Minibinder design against a DUF3305 domain-containing protein

The binder covered a mixed surface on a DUF3305 domain-containing protein from Pseudomonadota: exposed helix faces, the neighbouring strands and a loop, with hydrophobic side chains lying among acidic ones. All structures and outcomes here are computed predictions, untested by experiment.

Target sequence: MREFPIAVVMERRRLDNLWVDEAWEAVGVVPAFAEVDPAPRQIVAETGRAQWRVGGFALELFRDEAENYFSNLSAPVPKVFVMWRREGELALPAAVSVSYGEAARWLDAGEQVDGVPMSREVADWVGEFVNAHYRPEPRRKVRRNDPLAEDRVASGGQA

Starting binder, 81 residues: SERQRKLNEGIDLHMEFTRKLEQAKNFAEKKGNKEALKELEKIRDEFKKAYEEFKRKGLDLEPLEKTIKELEDYYAEIKSQ

A model of the two together, with the target as the first chain:
Amino acid sequence: MREFPIAVVMERRRLDNLWVDEAWEAVGVVPAFAEVDPAPRQIVAETGRAQWRVGGFALELFRDEAENYFSNLSAPVPKVFVMWRREGELALPAAVSVSYGEAARWLDAGEQVDGVPMSREVADWVGEFVNAHYRPEPRRKVRRNDPLAEDRVASGGQA
Amino acid sequence: SERQRKLNEGIDLHMEFTRKLEQAKNFAEKKGNKEALKELEKIRDEFKKAYEEFKRKGLDLEPLEKTIKELEDYYAEIKSQ
Repeated sequence: MREFPIAVVMERRRLDNLWVDEAWEAVGVVPAFAEVDPAPRQIVAETGRAQWRVGGFALELFRDEAENYFSNLSAPVPKVFVMWRREGELALPAAVSVSYGEAARWLDAGEQVDGVPMSREVADWVGEFVNAHYRPEPRRKVRRNDPLAEDRVASGGQA
Repeated sequence: SERQRKLNEGIDLHMEFTRKLEQAKNFAEKKGNKEALKELEKIRDEFKKAYEEFKRKGLDLEPLEKTIKELEDYYAEIKSQ
């Protein structure tokens, strides 16, 4: 399966400083296989902290991104990246990915991006895809002191 | 690979400082330019420490350079008012 339906949990916190100040962050990603209503729904309403669940997203996996997924899974804390924007009174997700490359492209474009710790279910799902499709380029037969380790991953190629 | 791991560390830091810059802009909108300049100076100091750490580790600096340029441009804008 190359899609994993998810909902994103967005959080608004008032910062405890001299003045009222607010910060938004994507703080959770949950499976949404049986999603009926993707509309934003407030799930936490506390003093200084509120959360909204927003459905209608899916993680998608592409073979030419497999190295980015592998490097994500190899990090101390694998992440789901959530790009979000202010939409009136709320900050809402706009795109999701498990690719550091995609996150980098969003950041370079000036977007707001958060990394949410990846659940076991998502990590297992990504791991199955990586195991099936990621073929790290063997270190080419290098010269004795060659520091060149540019991996020529066959992006867009077939395995 | 080690190269990809280094790039990912840079991307993580880029996410962190983009968020801090946005929080500082929101702070300035609500509290006034004088207070915002003080907050931006604190963020700039944190960023420069992280930048020097990245430089020492041989990490890709380009993502961070864009973020620091945005911070310095914003600082100059509100200071001129």

The binder had three helices and began by laying the first across the target's Ser71, Tyr100, Ala104, Leu107, Phe81, Val113 and Asp114, reaching Trp19 at the far end. Each candidate was made from, and compared with, the baseline, meaning the best design up to that point. Edits always refer to the binder.

(1) S1N, I11A and M15I together made predicted binding much weaker. Ser1, at the chain's tip, had no lasting contact, but in helix 1 Ile11 had rested on the target's Tyr100 and Ala104, and Met15 on its Phe81, Leu107, Val113 and Asp114. The candidate could not be placed reliably. Shortening both hydrophobic side chains may have undermined the interface, though their effects could not be separated.

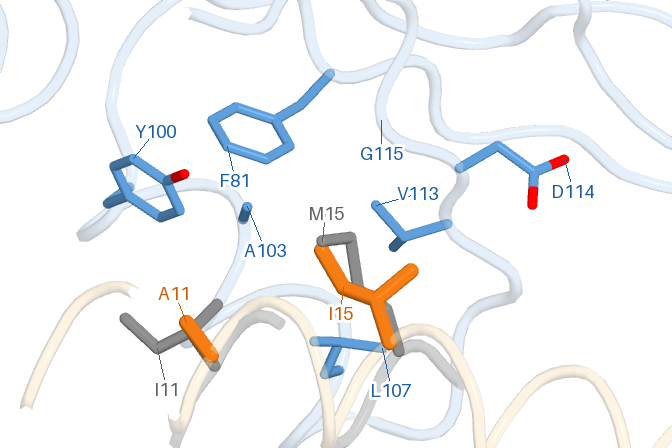
M15I and I11A near the target's Phe81, Tyr100 and Leu107, with old side chains gray, new ones orange and target residues blue. These views use one predicted model apiece and draw its polar contacts as dashes; the text follows the consensus of the predictions, so the two can differ.

(2) N8I, K30N and E35Y were jointly expected to reduce affinity. In helix 1, Asn8 had hydrogen-bonded to the target's Ser71 and touched Tyr100; isoleucine touched both, plus Ala75, but could not form that bond. Position 30, later in the helix, only grazed the target's loop either way, and position 35 in helix 2 lost a faint contact with target Trp19. The missing bond was a plausible cause, though not an isolated one.

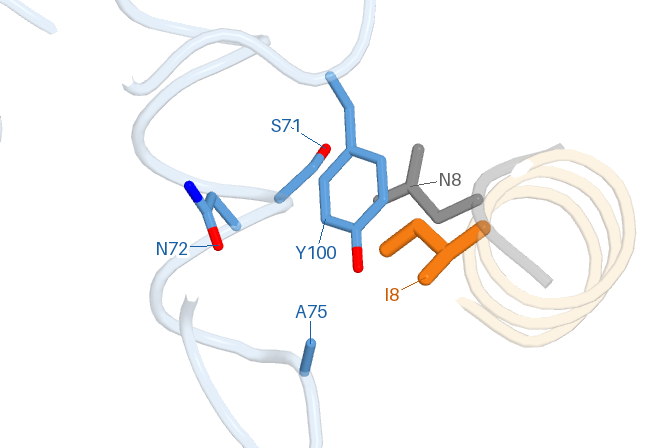
N8I beside the target's Ser71, Ala75 and Tyr100.

(3) E9Q left predicted binding essentially unchanged. This helix 1 position made no persistent target contact as glutamate or glutamine, so its charge apparently mattered little.

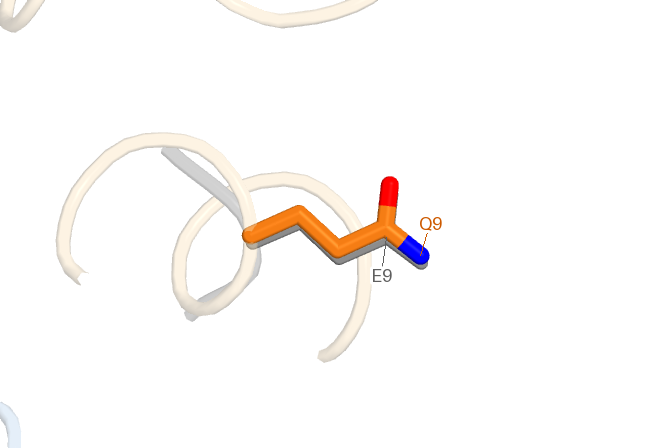
E9Q, with no target residue close enough to be drawn.

(4) With K79R, no appreciable change in affinity was predicted. The edit kept a positive charge in helix 3, where neither side chain engaged the target. Elsewhere, the binder's Phe27 picked up a contact with target Asp21, to no evident benefit.

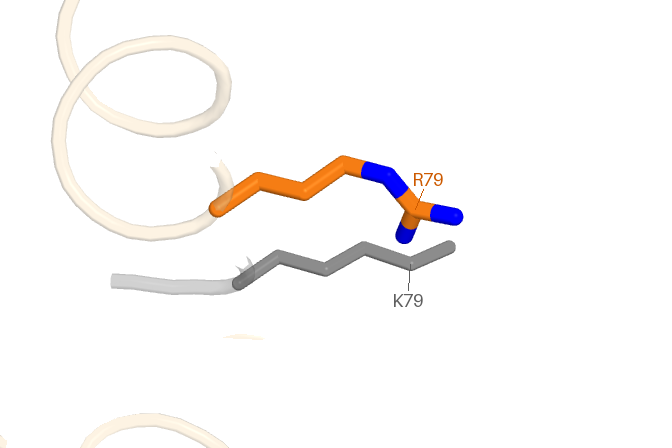
K79R, with no target residue near enough to show.

(5) Predicted binding was weaker with M15V, E22L and Q23L, all in helix 1. Valine at 15 still met the target's Leu107 and Val113 but fell short of Phe81 and Asp114. Leu22 added target Trp84 to the existing Gln112 contact, Leu23 stayed against target Ala23, and the binder's Arg19 now touched target Glu25. Losing methionine's long, flexible reach may have outweighed these gains, but the edits were not tried singly.

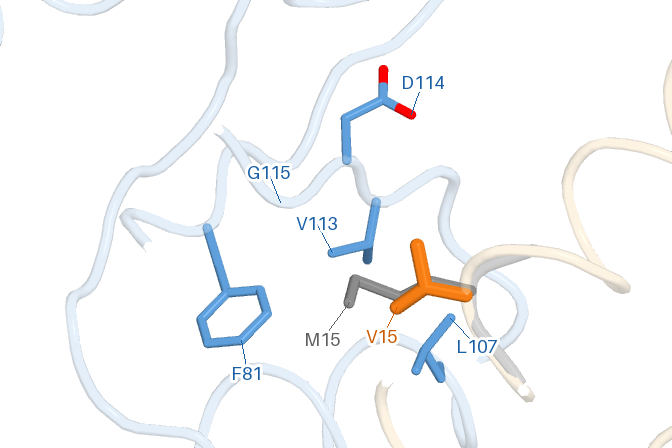
M15V among the target's Phe81, Leu107, Val113 and Asp114.

(6) T18Q was expected to make little difference to affinity. Midway along helix 1, Thr18 had brushed the target's Leu107, Glu111 and Gln112, and glutamine brushed Gly110, Glu111 and Gln112. One set of marginal contacts had replaced another.

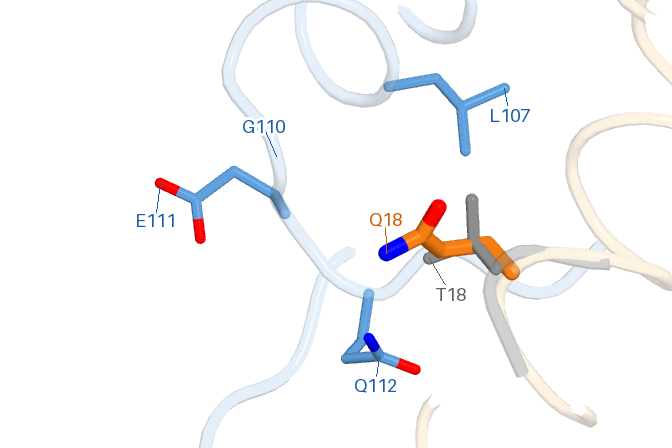
T18Q near the target's Leu107, Gly110, Glu111 and Gln112.

(7) N8Q weakened predicted binding. Glutamine kept the contact with target Tyr100 and still hydrogen-bonded to Ser71, now through that residue's backbone. Since the amide was retained and only lengthened, the site seemed to favor asparagine's particular reach as well as its polarity.

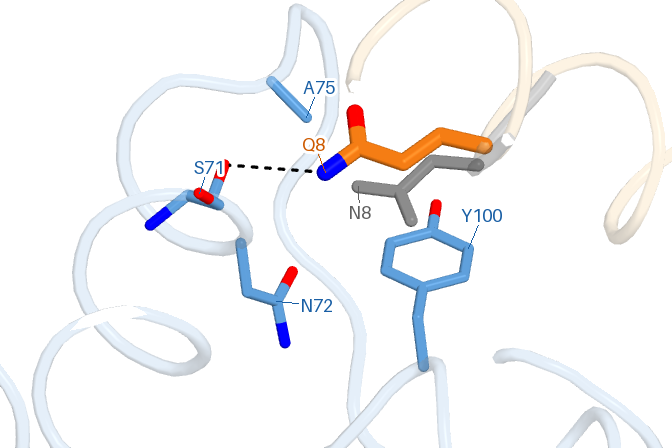
N8Q beside the target's Ser71, Asn72 and Tyr100.

(8) For K30R, predicted affinity held level. Late in helix 1, lysine had only skimmed the target's Glu22, whereas arginine lay against its Val20 and Asp21. Closer contact with this loop was evidently not enough by itself.

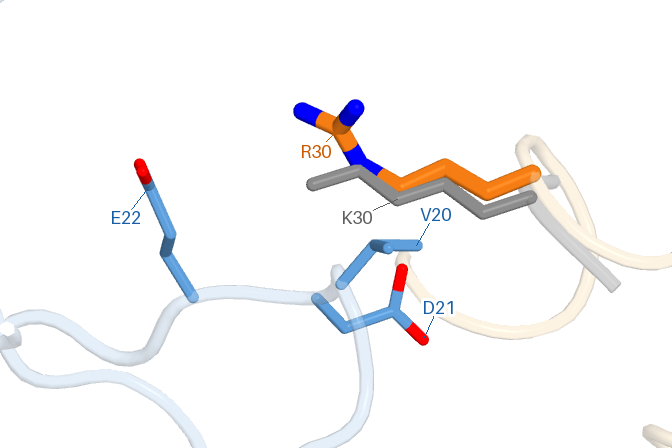
K30R next to the target's Val20, Asp21 and Glu22.

(9) I11F was expected to reduce affinity sharply. Isoleucine had fitted against the target's Tyr100 and Ala104, and with phenylalanine no dependable binding arrangement emerged. The space over that target helix was probably too shallow for an aromatic ring.

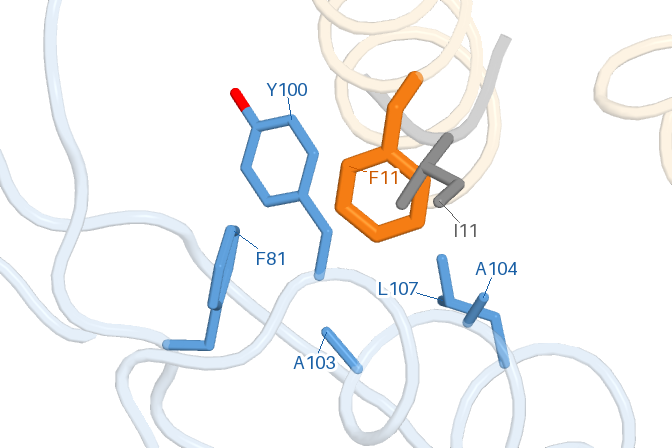
I11F facing the target's Tyr100, Ala103, Ala104 and Leu107.

(10) E22Y was expected to enhance affinity. From helix 1, glutamate had touched only the target's Gln112; tyrosine kept that contact and extended to Ala23 and Trp84 on the target's strands. A broad ring probably covered this partly nonpolar patch better than a carboxylate, and removing a negative charge near acidic target residues may also have helped. This candidate became the baseline.

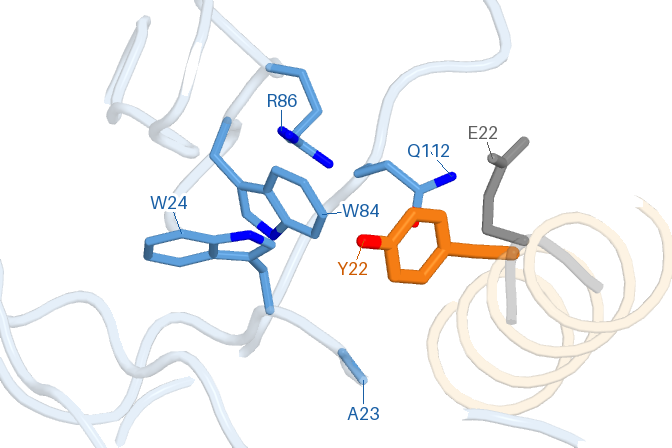
E22Y with the target's Ala23, Trp84 and Gln112.

(11) I11V produced no clear change in predicted binding. Valine, branched like isoleucine but one carbon smaller, preserved the contacts with target Tyr100 and Ala104, while the binder's Met15 gained one with target Gly115. The site accepted this small trim, but the baseline kept Ile11.

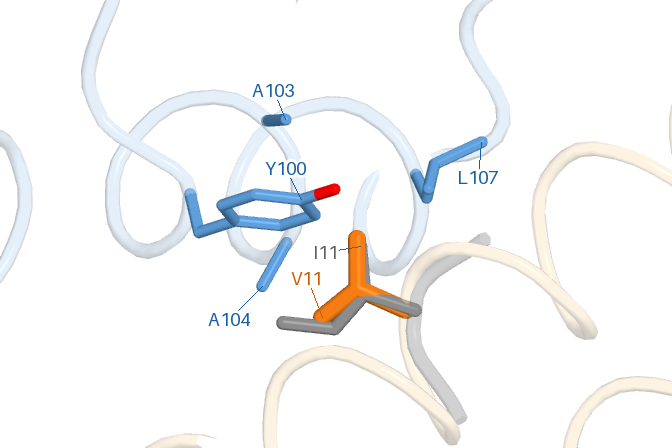
I11V against the target's Tyr100 and Ala104.

(12) Combining I11P, H14R and T18S in helix 1 gave far weaker predicted binding. Pro11 touched target Tyr100 but not Ala104, and Ser18 gave up threonine's contact with Leu107, merely grazing Gln112. Arg14 kept histidine's contact with target Leu107 and added a salt bridge to Asp108. The binder moved on the target: its Gln23 gained a contact with Ala23, but its Gln4 left Ser71 and its Asp12 no longer lay against Tyr100. Proline, which disrupts helical hydrogen bonding, was the likeliest cause, though untested alone.

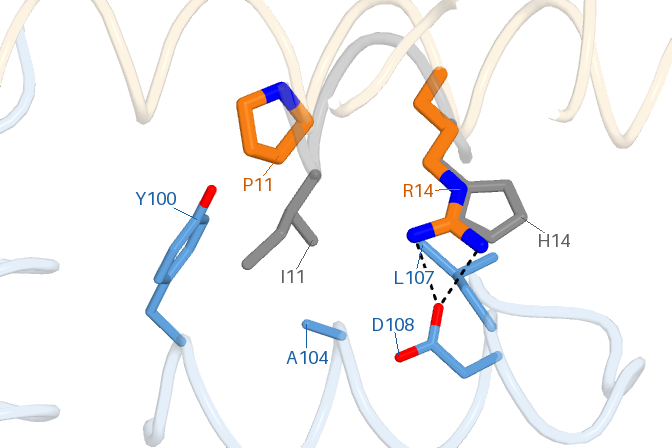
H14R and I11P by the target's Tyr100, Ala104, Leu107 and Asp108.

(13) With I11V, H14F and R19K, again in helix 1, predicted binding was much stronger. Val11 held the target's Tyr100 and Ala104, and Phe14 covered Asp108 as well as Leu107, which histidine had touched. Lys19 formed salt bridges with target Glu25 and Asp114, where arginine had paired only with Asp114. The binder's Phe27 and Tyr75 gained, respectively, a contact and a hydrogen bond with target Asp21, although its Glu52 came near the like-charged Asp108. As I11V alone had been neutral, the gain probably involved the hydrophobic ring at 14, the better-placed charge at 19, or both. All three edits entered the baseline.

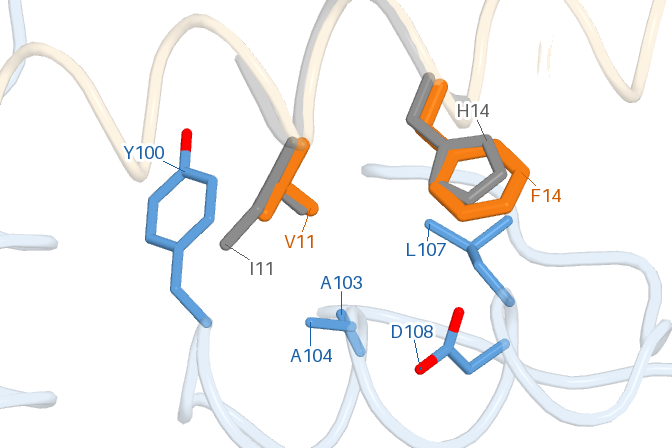
I11V and H14F along the target's Tyr100, Ala104, Leu107 and Asp108.

(14) V11L, D12M and Q23F brought a large drop in predicted affinity. In helix 1, Val11 had sat on target Tyr100 and Ala104, and Asp12 had hydrogen-bonded to Tyr100. Gln23 had touched the target's Leu15 and Ala23 and hydrogen-bonded to its Asp21 and the backbone of its Glu22. No trustworthy placement was found for the candidate. Methionine and phenylalanine could not replace those bonds, and leucine's different branching may have fitted poorly, so any of the edits could have contributed.

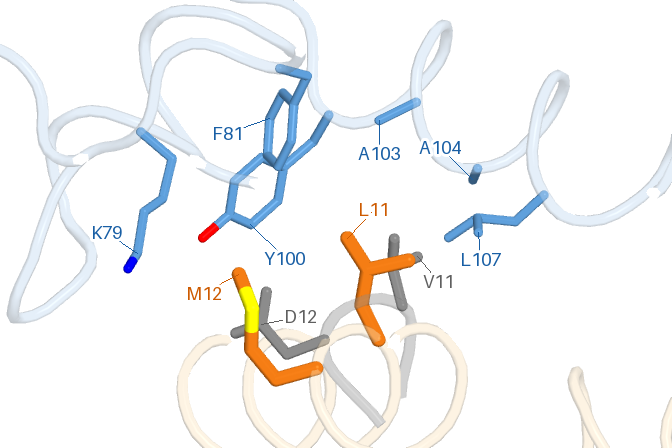
V11L and D12M near the target's Lys79, Phe81, Tyr100 and Ala104.

(15) K19Y was expected to reduce affinity greatly. The salt bridges to target Glu25 and Asp114 disappeared, and tyrosine made only glancing contacts with them and their neighbours. The binder settled differently, adding a hydrogen bond from its Gln4 to Ser71 and a salt bridge from its Lys66 to Asp108, while its Gln23, Phe27 and Lys30 lost contacts with target Leu15, Asp21 and Val20. The acidic pair appeared to call for a positive partner.

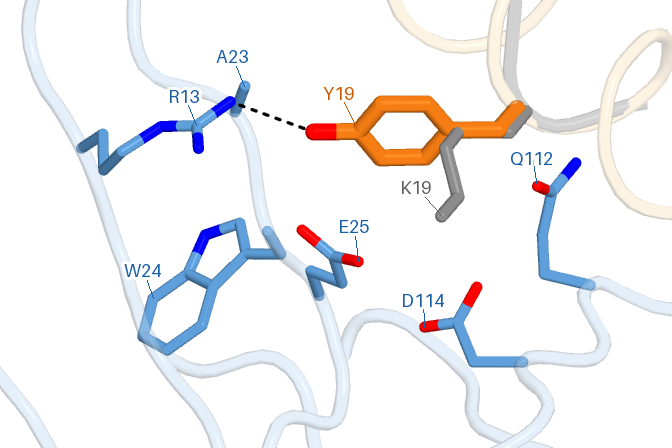
K19Y near the target's Ala23, Glu25, Gln112 and Asp114.

(16) Predicted binding fell steeply with V11F. Valine's fit against the target's Tyr100 and Ala104 gave way to a complex that could not be modelled with confidence. This echoed candidate 9, suggesting that the improved interface still had no room for a ring here.

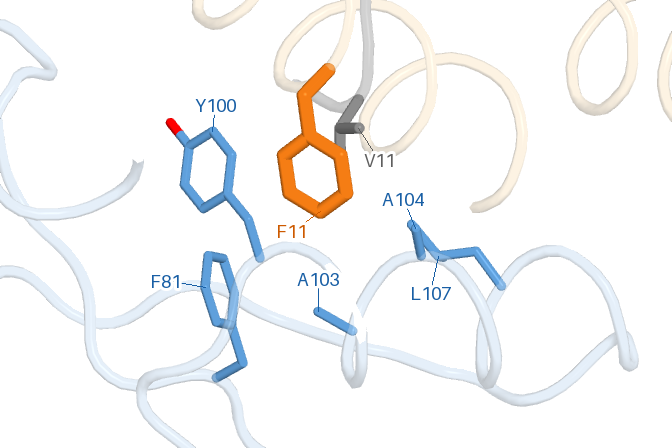
V11F facing the target's Phe81, Tyr100, Ala104 and Leu107.

(17) F27Q led to much weaker predicted binding. Late in helix 1, phenylalanine had rested against target Asp21; glutamine met Trp19 instead, and the binder was repositioned. Its Phe14 and Glu52 drew away from target Asp108 and its Gln23 from Leu15, while its Gln4 hydrogen-bonded to Asn68. The ring may have steadied this end of the helix against the loop.

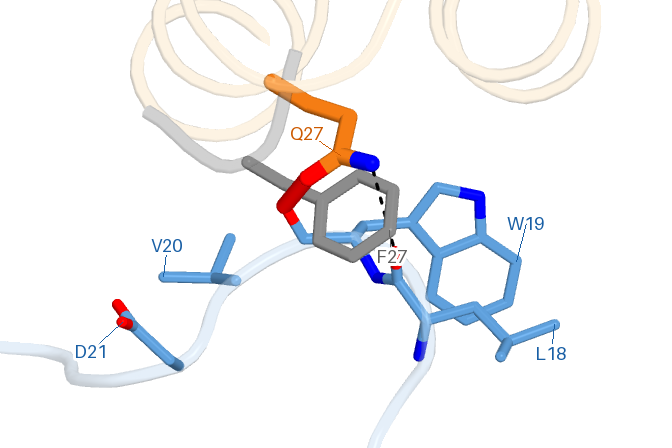
F27Q beside the target's Trp19, Val20 and Asp21.

(18) K31M was expected to lower affinity substantially. Near the end of helix 1, Lys31 had no stable target contact, and methionine just grazed target Leu18. The binder's Gln23, Phe27 and Lys30 lost their contacts with target Leu15, Asp21 and Val20, although its Lys30 and Lys66 gained salt bridges to Asp21 and Asp108. The effect seemed indirect, and the contacts at position 31 did not explain its size.

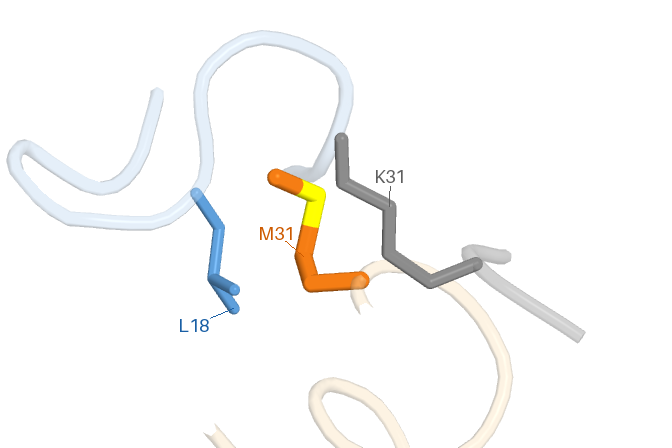
K31M near the target's Leu18.

(19) After F27E, predicted binding was far weaker. Like glutamine before it, glutamate left target Asp21 for Trp19, and the binder sat differently. Its Thr18, Gln23 and Lys30 came off the target's Leu107, Leu15 and Val20. Repulsion from the acidic loop was possible, but neutral glutamine had also fared badly, so loss of the ring was the simpler inference.

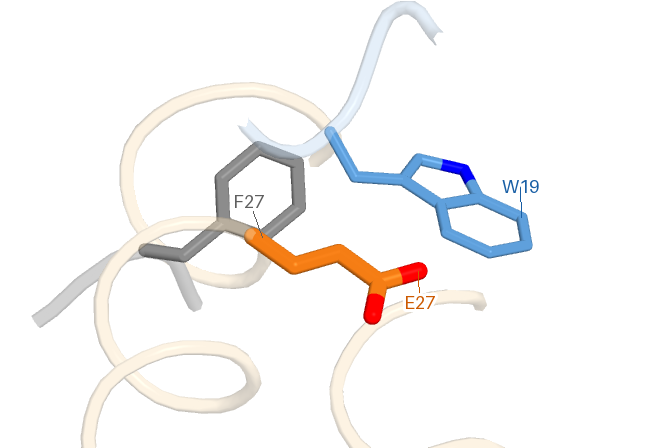
F27E near the target's Trp19, with the old binder laid onto the new pose.

The best design overall was candidate 13, carrying I11V, H14F, R19K and E22Y. Its interface was modelled with confidence, and its predicted binding was much stronger than the starting binder's.

Final binder sequence: SERQRKLNEGVDLFMEFTKKLYQAKNFAEKKGNKEALKELEKIRDEFKKAYEEFKRKGLDLEPLEKTIKELEDYYAEIKSQ

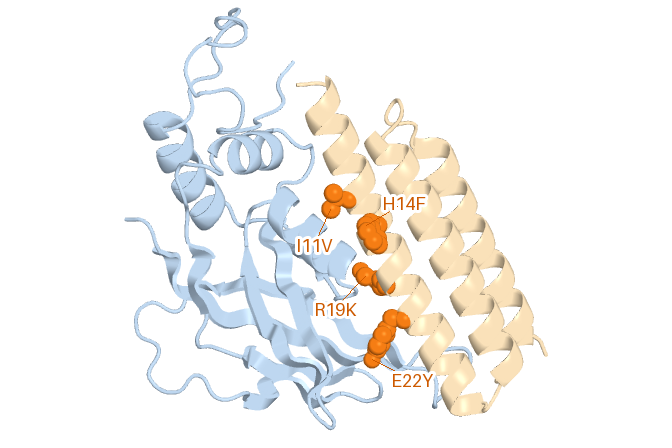
The whole final complex, with the target pale blue, the binder pale orange and side chains that differ from the start as orange spheres.

The predictions favored an interface carried by helix 1, with a close hydrophobic fit at its centre. That meant valine or isoleucine at binder position 11 against the target's Tyr100 and Ala104, methionine at 15 reaching Phe81, and tyrosine at 22 over Trp84 and Gln112. Phenylalanine at 14, over target Leu107, and lysine at 19, between target Glu25 and Asp114, were favored as part of one combination.

Around that centre, the predictions favored asparagine at 8 for its bond to target Ser71, and keeping Phe27 and Lys31 beside the target's loop. The binder's Asp12 and Gln23 supplied further hydrogen bonds, though neither was edited alone, and its Lys48 and Lys55 in helix 2 formed salt bridges with target Asp108. Conservative edits at 9, 18, 30 and 79 were tolerated in the starting design.

The predictions argued against phenylalanine at 11, a longer amide at 8, tyrosine in place of the charge at 19, glutamine or glutamate at 27, and methionine at 31. Alanine, proline or leucine at 11 and branched residues at 15 also looked unfavorable, but were seen only alongside other edits.